Target: helicase associated domain-containing protein, from Brevibacterium.

Target sequence: MRFAPPYRDPKPKRPTRAERQEDNLLERLASLEGYFHQHGHVNVPQVKGTAEWPAAGHWIARLRSNYRRGTLPPAVVREAERMNICWNPGPGKRAW

Starting design, a minibinder: SLLGKGYYSDEQVLNLPLEITLTFEDGSTKTFTTMREFADYADETGIDKDKVMDNIHIMLEQGEPEKTVELQDGDTVTIRIVQ

The predicted pose of the binder on its target:
């Protein structure tokens, strides 16, 4: 009779809710790498979109709101800071 | 009248008359008439409401009347701007 390997399946088949949120946020930040390369930051103006970076200003504003609430994964905070986000750009921003 | 191509605030998007159809992996559906209604459901169920909100803004800025967004393992959301 063959000996079964000591292998265990240590990981779930599906990512957790938290893992999905983190992955989606990092992917969205990665979509702004071109903007970061061109401008040296990712502080896209909220009231203006472009065909190249549609809705990026709205998304960054929501990221800032989630930062203020303390709900962002640390990896997302570190990546946004690498891309020179300004967490407190001025009064009048609001979360949804 | 607010449904033309353009820039919309998060507050405007939350209250826009949209048709949001969540289709589950088994083919069953749930339909919502505003983003606020969808967001409340998403908060209860763990659905990525930020991804849906982001895509609504993209649709409005690009003039895209209908878009399907993949969420998690087999679930999708179809967003239709009521014109």
């Amino acid at each position: 009779m063959r000996f079964a390997p000591p292998y265990r399946d240590p990981k779930p088949k599906r990512p957790t809710r938290a893992e999905r949120q983190e992955d989606n946020l990092l992917e969205r930040l990665a979509s702004l790498e071109g903007y970061f390369h061109q401008h040296g930051h990712v502080n896209v103006p909220q009231v203006k979109g472009t065909a190249e970076w549609p809705a990026a200003g709205h998304w960054i504003a929501r990221l800032r709101s989630n930062y203020r609430r303390g709900t962002l994964p640390p990896a997302v905070v570190r990546e946004a800071e690498r891309m020179n986000i300004c967490w407190n750009p001025g009064p009048g921003k609001r979360a949804w | 009248s607010l449904l033309g191509k353009g820039y919309y605030s998060d507050e405007q998007v939350l209250n826009l008359p949209l048709e949001i159809t969540l289709t589950f992996e088994d083919g069953s559906t749930k339909t919502f008439t505003t983003m606020r209604e969808f967001a409340d459901y998403a908060d209860e169920t763990g659905i990525d409401k930020d991804k849906v909100m982001d895509n609504i803004h993209i649709m409005l800025e690009q003039g895209e009347p209908e878009k399907t967004v993949e969420l998690q393992d087999g679930d999708t959301v179809t967003i239709r701007i009521v014109q």

Every structure and every outcome here is computed: changes in binding are judged by how confident a structure prediction model is in the interface, and nothing has been tested in the lab.

## Variant 1: D50R

The first mutation swaps an acid for a base in helix 3 of the binder. In the starting design, D50 hydrogen-bonds to the target's W59, packs against that same ring, and forms a salt bridge with the target's R62. The variant is expected to be a much weaker binder, so the starting design remains the current lead. The model finds no reliable placement for the new side chain, so there are no new contacts to read. A likely reason is charge: arginine would face R62 with the same sign where aspartate had the opposite one.

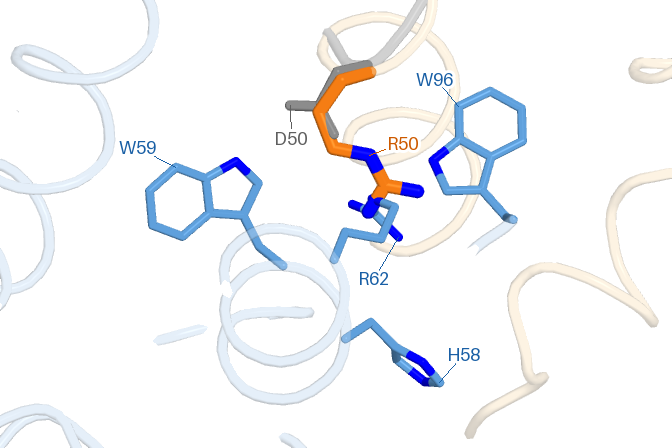
Close-up of D50R laid onto the earlier design's pose, old side chain gray, new one orange, and target residues including H58, W59 and R62 blue. Only one of the repeated predictions is pictured each time, with dashes for its possible hydrogen bonds; the text goes by what most predictions agree on, which may be fewer bonds.

## Variant 2: Q72R

Position 72 lies on strand 3 of the binder, where Q72 rests against the target's R20 and makes no polar contact. Replacing it with arginine gives a variant that is expected to be a stronger binder, and Q72R is carried forward in the new current lead. R72 now forms a salt bridge with the target's E27. The gain probably comes from pairing a positive charge with that acid, where the neutral glutamine had no charge to offer.

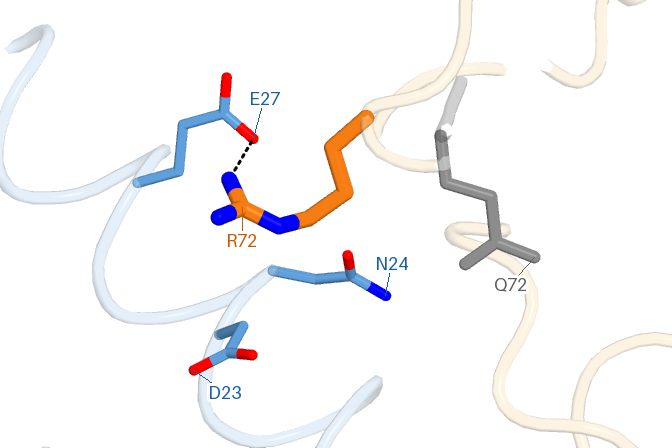
Close-up of Q72R, with the old binder laid onto the new pose, beside the target's D23, N24 and E27.

## Variant 3: I47E/K49S/R72Q

Three mutations arrive together. I47, in a loop, only grazes the target's R20 and N24; K49, at the helix 3 end of the same stretch, has no lasting contact with the target; R72 holds the salt bridge with E27. The combination is expected to be a much weaker binder, and the lead stands. Yet E47 forms a salt bridge with R20, and Q72 hydrogen-bonds to N24. Losing the charge pair with E27 may contribute, but the contacts don't explain so large a drop, and the three mutations can't be separated here.

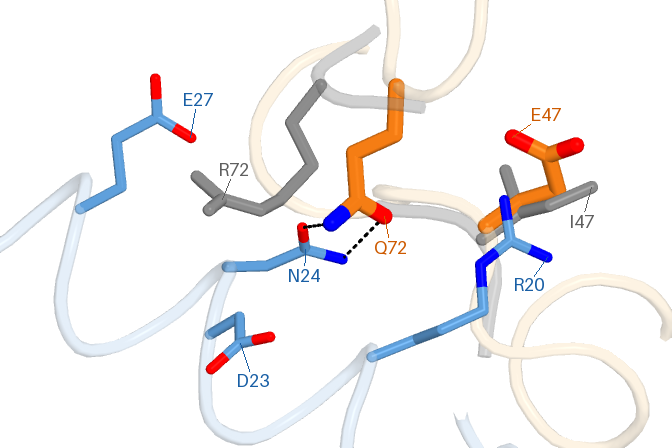
Close-up of R72Q and I47E, with the target's R20, D23, N24 and E27.

## Variant 4: D10S/K49S/R72H

D10, in helix 1, packs against the target's R62 and forms a salt bridge with it. K49 again touches nothing steadily, and R72 pairs with E27. With all three replaced, the variant is expected to be a much weaker binder, and the current lead is unchanged. None of the new side chains has a trustworthy position. Serine has no charge to offer R62, which is a plausible part of the loss, though the shared blame can't be divided among the three mutations.

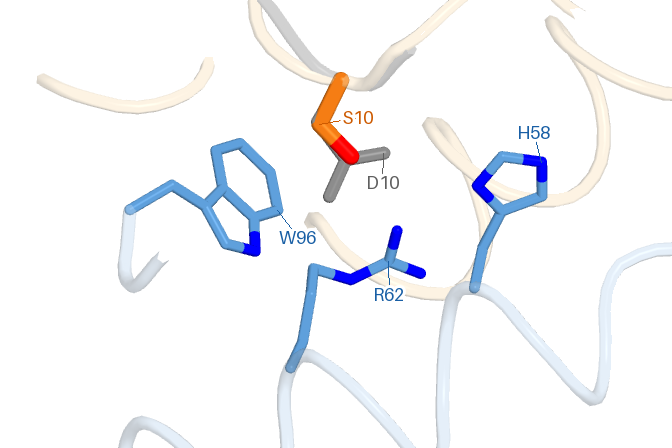
Close-up of D10S laid onto the earlier design's pose, near the target's H58, R62 and W96.

## Variant 5: R72P

This single mutation tests position 72 on its own, replacing the arginine that pairs with E27 by proline. The variant is expected to be a weaker binder, and R72 stays in the lead. P72 packs against the target's R20. Elsewhere, the binder's D54 now packs on W59 and its E61 reaches A55, but the backbone hydrogen bonds from T45 to R20 and from G46 to N24 disappear, as does D48's packing on N24. Proline can't replace the lost charge pair, which probably accounts for at least some of the decline.

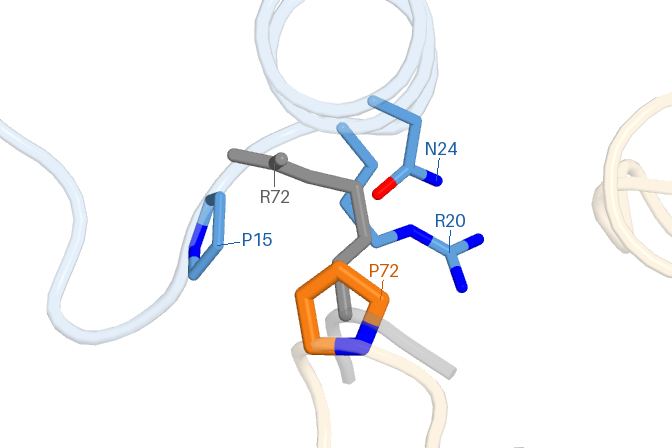
Close-up of R72P, with the old binder laid onto the new pose, showing the target's P15, R20 and N24.

## Variant 6: D43N

D43 sits in helix 2 of the binder, at the margin of the interface, with only glancing contact with the target's R17 and Q21. Asparagine is nearly the same size but carries no charge. The variant is expected to be a much weaker binder, so D43 is kept. The new side chain can't be placed with confidence. Removing a negative charge in the neighborhood of R17 could matter, but contacts this slight don't account for the size of the effect.

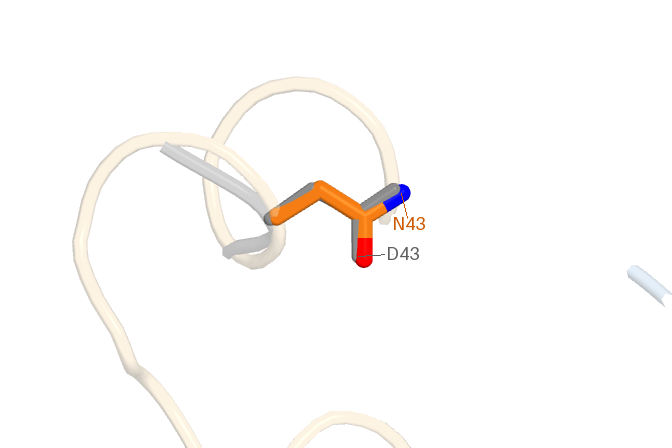
Close-up of D43N laid onto the earlier design's pose, with no target residue close enough to be drawn.

## Variant 7: E11D

E11, in helix 1, has no steady contact with the target, and aspartate keeps its charge while shortening the side chain. Even so, the variant is expected to be a much weaker binder, and the current lead holds. D11 makes no steady contact either. The one recorded change at the interface is that the binder's Y7 no longer packs on the target's Q46, which seems too small to explain the result. The cause remains open.

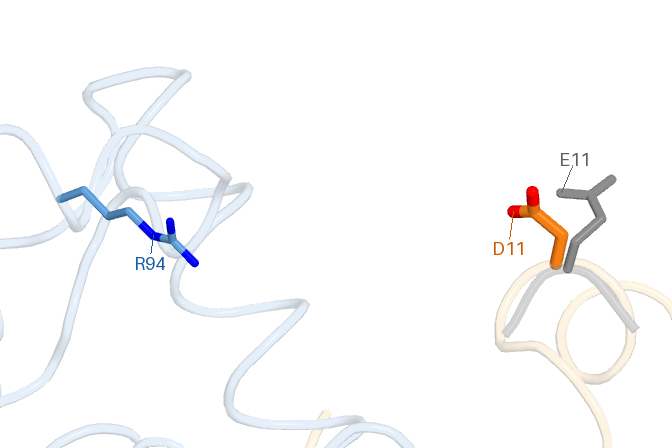
Close-up of E11D, with the target's R94.

## Variant 8: D50A

Here position 50 returns, this time with a small, uncharged side chain in place of the aspartate that engages W59 and R62. The variant is expected to be a much weaker binder, and D50 stays. No dependable pose emerges for A50. Alanine can neither hydrogen-bond to W59 through its side chain nor pair with R62, so the loss is likely to reflect the missing acid, not just the repulsion that arginine would bring.

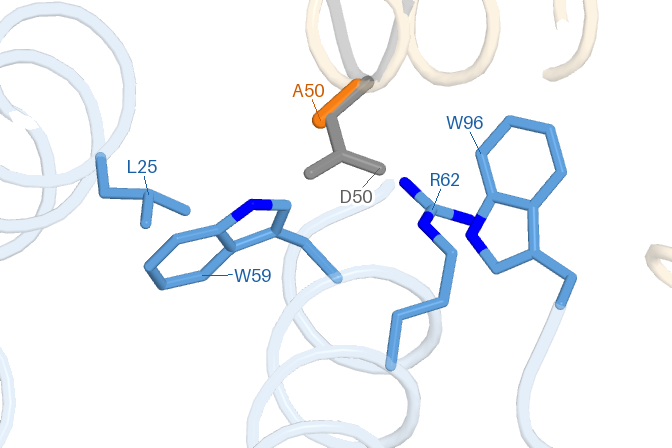
Close-up of D50A laid onto the earlier design's pose, near the target's L25, W59, R62 and W96.

## Variant 9: L14M/D48K/R72K

L14, in helix 1, has no steady contact with the target. D48, in the loop before helix 3, packs on the target's N24 but lies near E27, a residue of like charge. R72 forms its salt bridge with E27. Together the three mutations give a variant that is expected to be a much weaker binder, and none is adopted. The model offers no firm position for any of the new side chains. On charge alone, lysine at 48 or 72 should suit E27, so the contacts don't explain the fall, and no single mutation can be blamed.

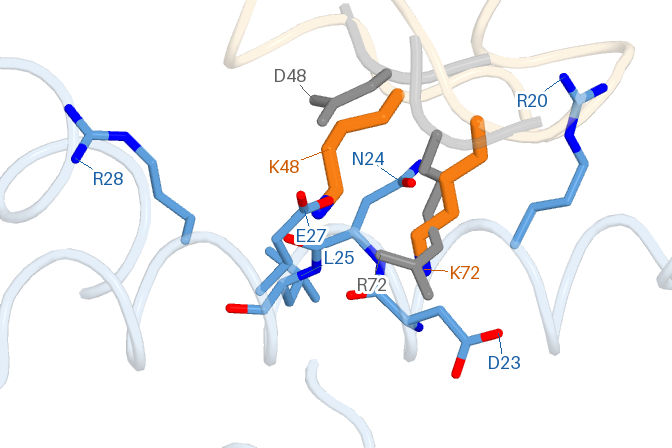
Close-up of R72K and D48K laid onto the earlier design's pose, with the target's R20, D23, N24 and E27 among the residues drawn.

## Variant 10: T33S/M53Q/V82I

M53, in helix 3, packs on the target's R62. T33 and V82 are both in loops and have no steady contact with the target. The triple variant is expected to be a stronger binder, so all three mutations enter the new current lead. Q53 still packs on R62, while S33 and I82 remain without steady contacts, and Y7 gives up its packing on Q46. A polar side chain may suit the charged R62 better than methionine does, but the improvement belongs to the set, since no mutation is tested alone.

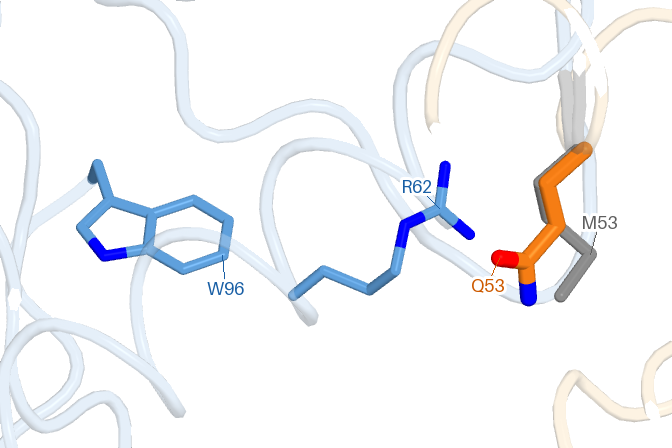
Close-up of M53Q, with the target's R62 and W96.

## Variant 11: D50G

Glycine removes the side chain at position 50 altogether, and with it the means of reaching W59 and R62. The variant is expected to be a much weaker binder; the lead keeps D50. Once again there is no reliable pose to interpret. The result agrees with the alanine variant: without a carboxylate here, the contacts with W59 and R62 have nothing to sustain them.

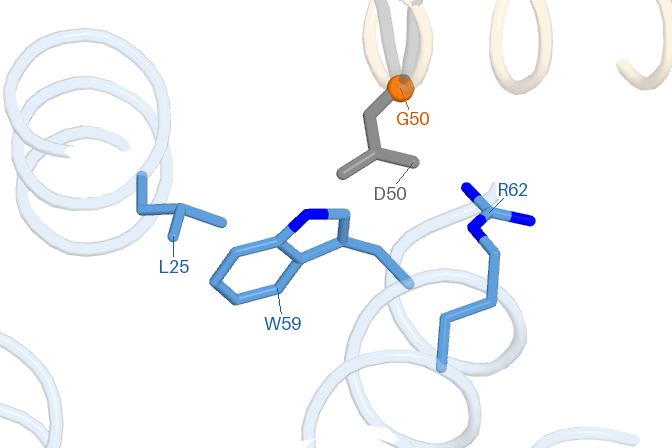
Close-up of D50G laid onto the earlier design's pose, near the target's L25, W59 and R62.

## Variant 12: D54Q

One turn along helix 3 from D50, D54 forms salt bridges with two target arginines, R28 and R62, and packs on A55. Glutamine is longer and still polar, but neutral. This variant is expected to be a much weaker binder, and D54 is retained. Q54 has no confidently predicted position. The probable cost is the negative charge, which polarity alone doesn't replace between two arginines.

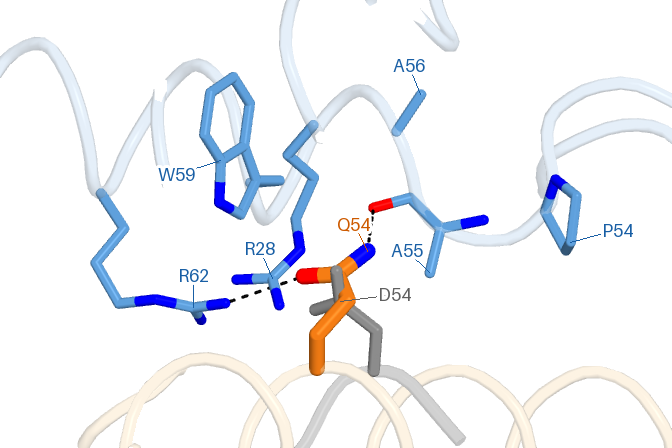
Close-up of D54Q, with the target's R28, A55, W59 and R62 among the residues drawn.

## Variant 13: I47E/P65K/R72Q

Two mutations from variant 3 reappear, now without K49S and on the improved lead. I47 still only brushes R20 and N24, P65 is a loop residue with no steady contact, and R72 packs on D23 and pairs with E27. The variant is expected to bind about as strongly as the current lead, which therefore stays in place. E47 forms a salt bridge with R20, Q72 hydrogen-bonds to N24, and Y7 gains packing on K48. One reading is that a new charge pair at 47 offsets the one lost at 72, though P65K clouds the comparison.

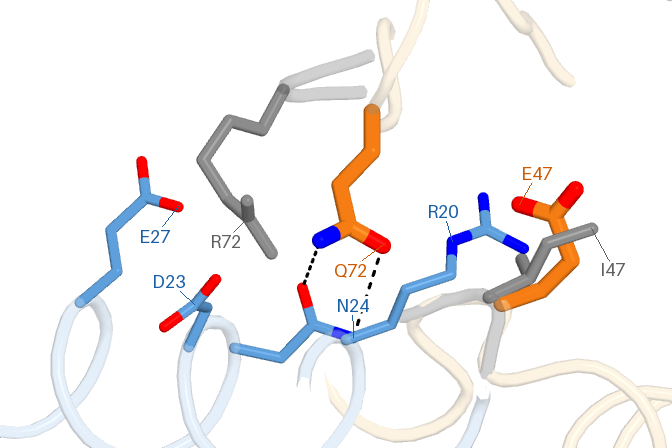
Close-up of R72Q and I47E, with the target's R20, D23, N24 and E27.

## Variant 14: D50E

Glutamate is the mildest change yet at position 50: the same charge on a slightly longer side chain. The variant is nevertheless expected to be a much weaker binder, and D50 remains. E50 still packs on W59 and still forms the salt bridge with R62, but the hydrogen bond to W59 is gone. That suggests charge alone isn't enough here, and that the length of the side chain matters too.

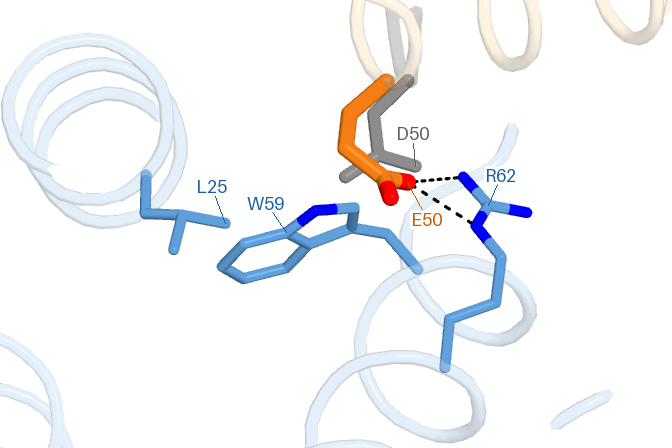
Close-up of D50E, with the target's L25, W59 and R62.

## Variant 15: Q53K

Q53, part of the current lead, packs on the target's R62. Lysine keeps a long, polar side chain but adds a positive charge. The variant is expected to be a much weaker binder, so Q53 is kept. K53 still packs on R62, now with like charges close together. Repulsion between the two is the likely reason.

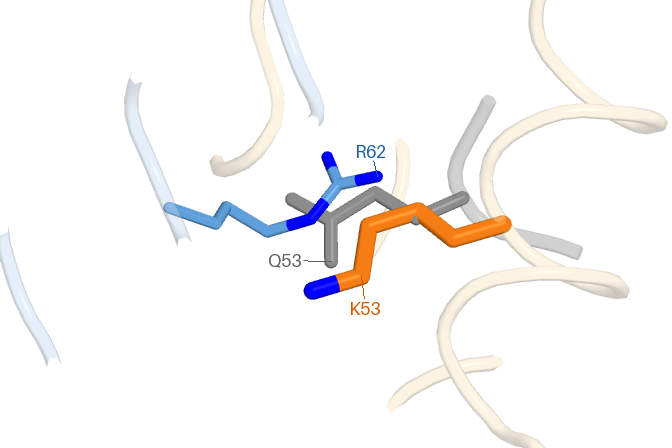
Close-up of Q53K, with the target's R62.

## Variant 16: I47E

Now I47E stands alone, replacing a greasy loop residue that barely meets R20 and N24. The variant is expected to be a stronger binder, and E47 joins the new current lead. It forms a salt bridge with the target's R20. Around it, Y7 packs on K48, H57 hydrogen-bonds to H58, and R72 hydrogen-bonds to the backbone of D23. An acid facing R20 is the simplest explanation for the gain.

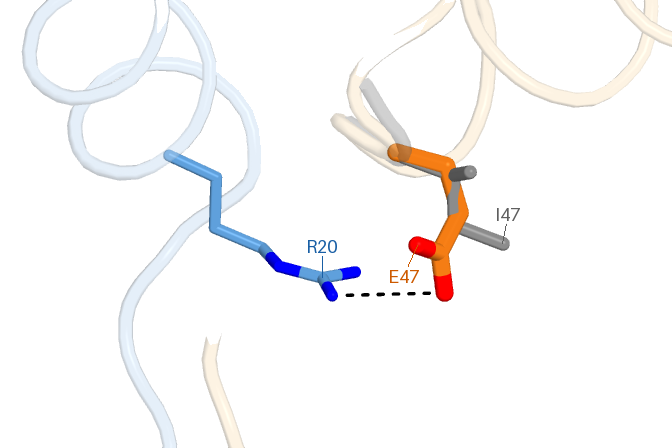
Close-up of I47E, with the target's R20.

## Variant 17: Q53M/I58D/R72D

Q53 packs on R62, and I58, also in helix 3, packs on the target's P54 and A55. R72 by now has a rich set of contacts: D23, N24 and the salt bridge with E27. Changing all three gives a variant that is expected to be a much weaker binder, and the lead is untouched. No new side chain can be placed reliably. An aspartate at 72 would set like charge against D23 and E27, a plausible contributor, but the separate effects can't be told apart.

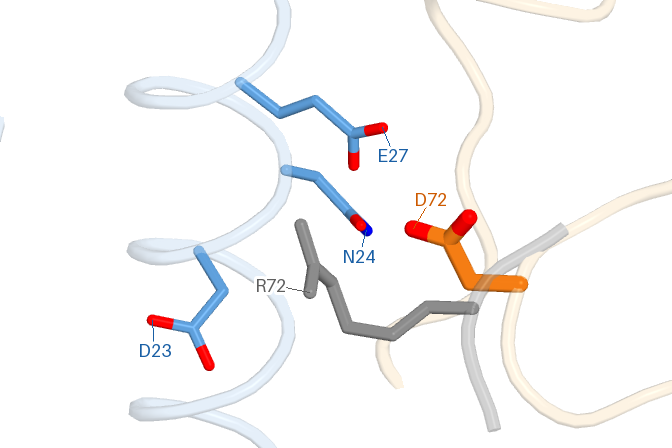
Close-up of R72D, with the target's D23, N24 and E27.

## Variant 18: E44M

E44, in helix 2, barely reaches the target's R17. Methionine is similar in length but uncharged. The variant is expected to be a much weaker binder, and E44 stays. M44 touches R17 just as lightly. The binder's D10 gains a hydrogen bond to H58, and E61 gains contacts with K48 and A55, but Y7 loses its hydrogen bond to the backbone of Q46, and the backbone hydrogen bonds from T45 to R20 and from G46 to N24 vanish. Loss of negative charge near R17 may play a part; why the wider interface shifts isn't clear.

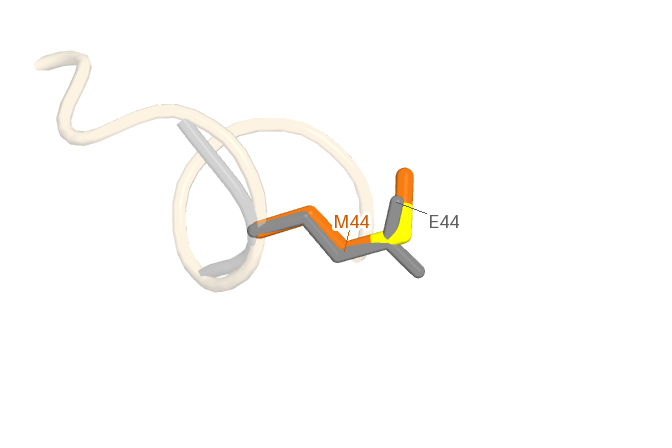
Close-up of E44M, with the old binder laid onto the new pose and no target residue close enough to be drawn.

## The final design

The best design is the lead set by variant 16, which carries T33S, I47E, M53Q, Q72R and V82I. It is expected to be a much stronger binder than the starting design.

Final design: SLLGKGYYSDEQVLNLPLEITLTFEDGSTKTFSTMREFADYADETGEDKDKVQDNIHIMLEQGEPEKTVELRDGDTVTIRIIQ

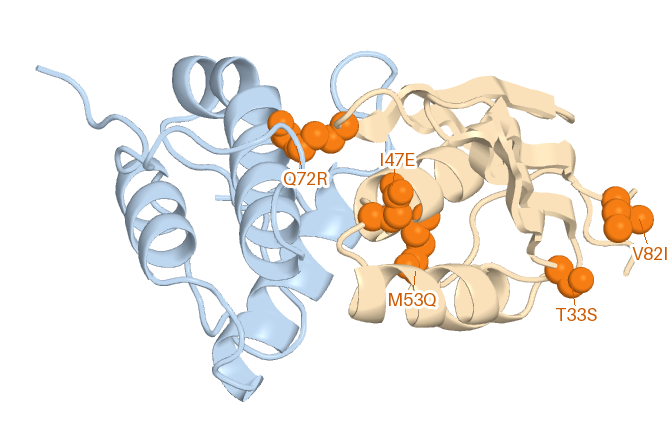
The whole final complex, target pale blue and binder pale orange, with the side chains that differ from the start shown as orange spheres.

## What this target wants from a binder

The predictions favor acids facing the target's arginines. Position 50 is the most thoroughly tested: arginine, alanine, glycine and even glutamate are all expected to bind much more weakly, so aspartate is the side chain to keep against W59 and R62. D54, between R28 and R62, also appears to need its charge. D10 pairs with R62 as well, but its only replacement came with two other mutations, so its importance is less certain. At 47, glutamate facing R20 is favored on its own evidence.

Position 72 calls for the opposite charge. Arginine there meets E27, D23 and N24, and it is favored over both glutamine and proline in single changes. Histidine, lysine and aspartate appear only in weaker combinations, so they aren't ruled on individually.

At 53, a neutral side chain that can lie against R62 looks suitable, and a positive one is best avoided. Glutamine came in with a favorable set, so its edge over methionine is unproven. I58 supplies packing on P54 and A55 and is reasonable to keep, though it too was changed only in company.

Finally, sparse contact doesn't mean freedom to mutate. D43, E44 and E11 touch the target little or not at all, yet changing any of them is expected to weaken binding greatly, for reasons the contacts don't reveal. K49 deserves caution as well, since both combinations that alter it fare badly.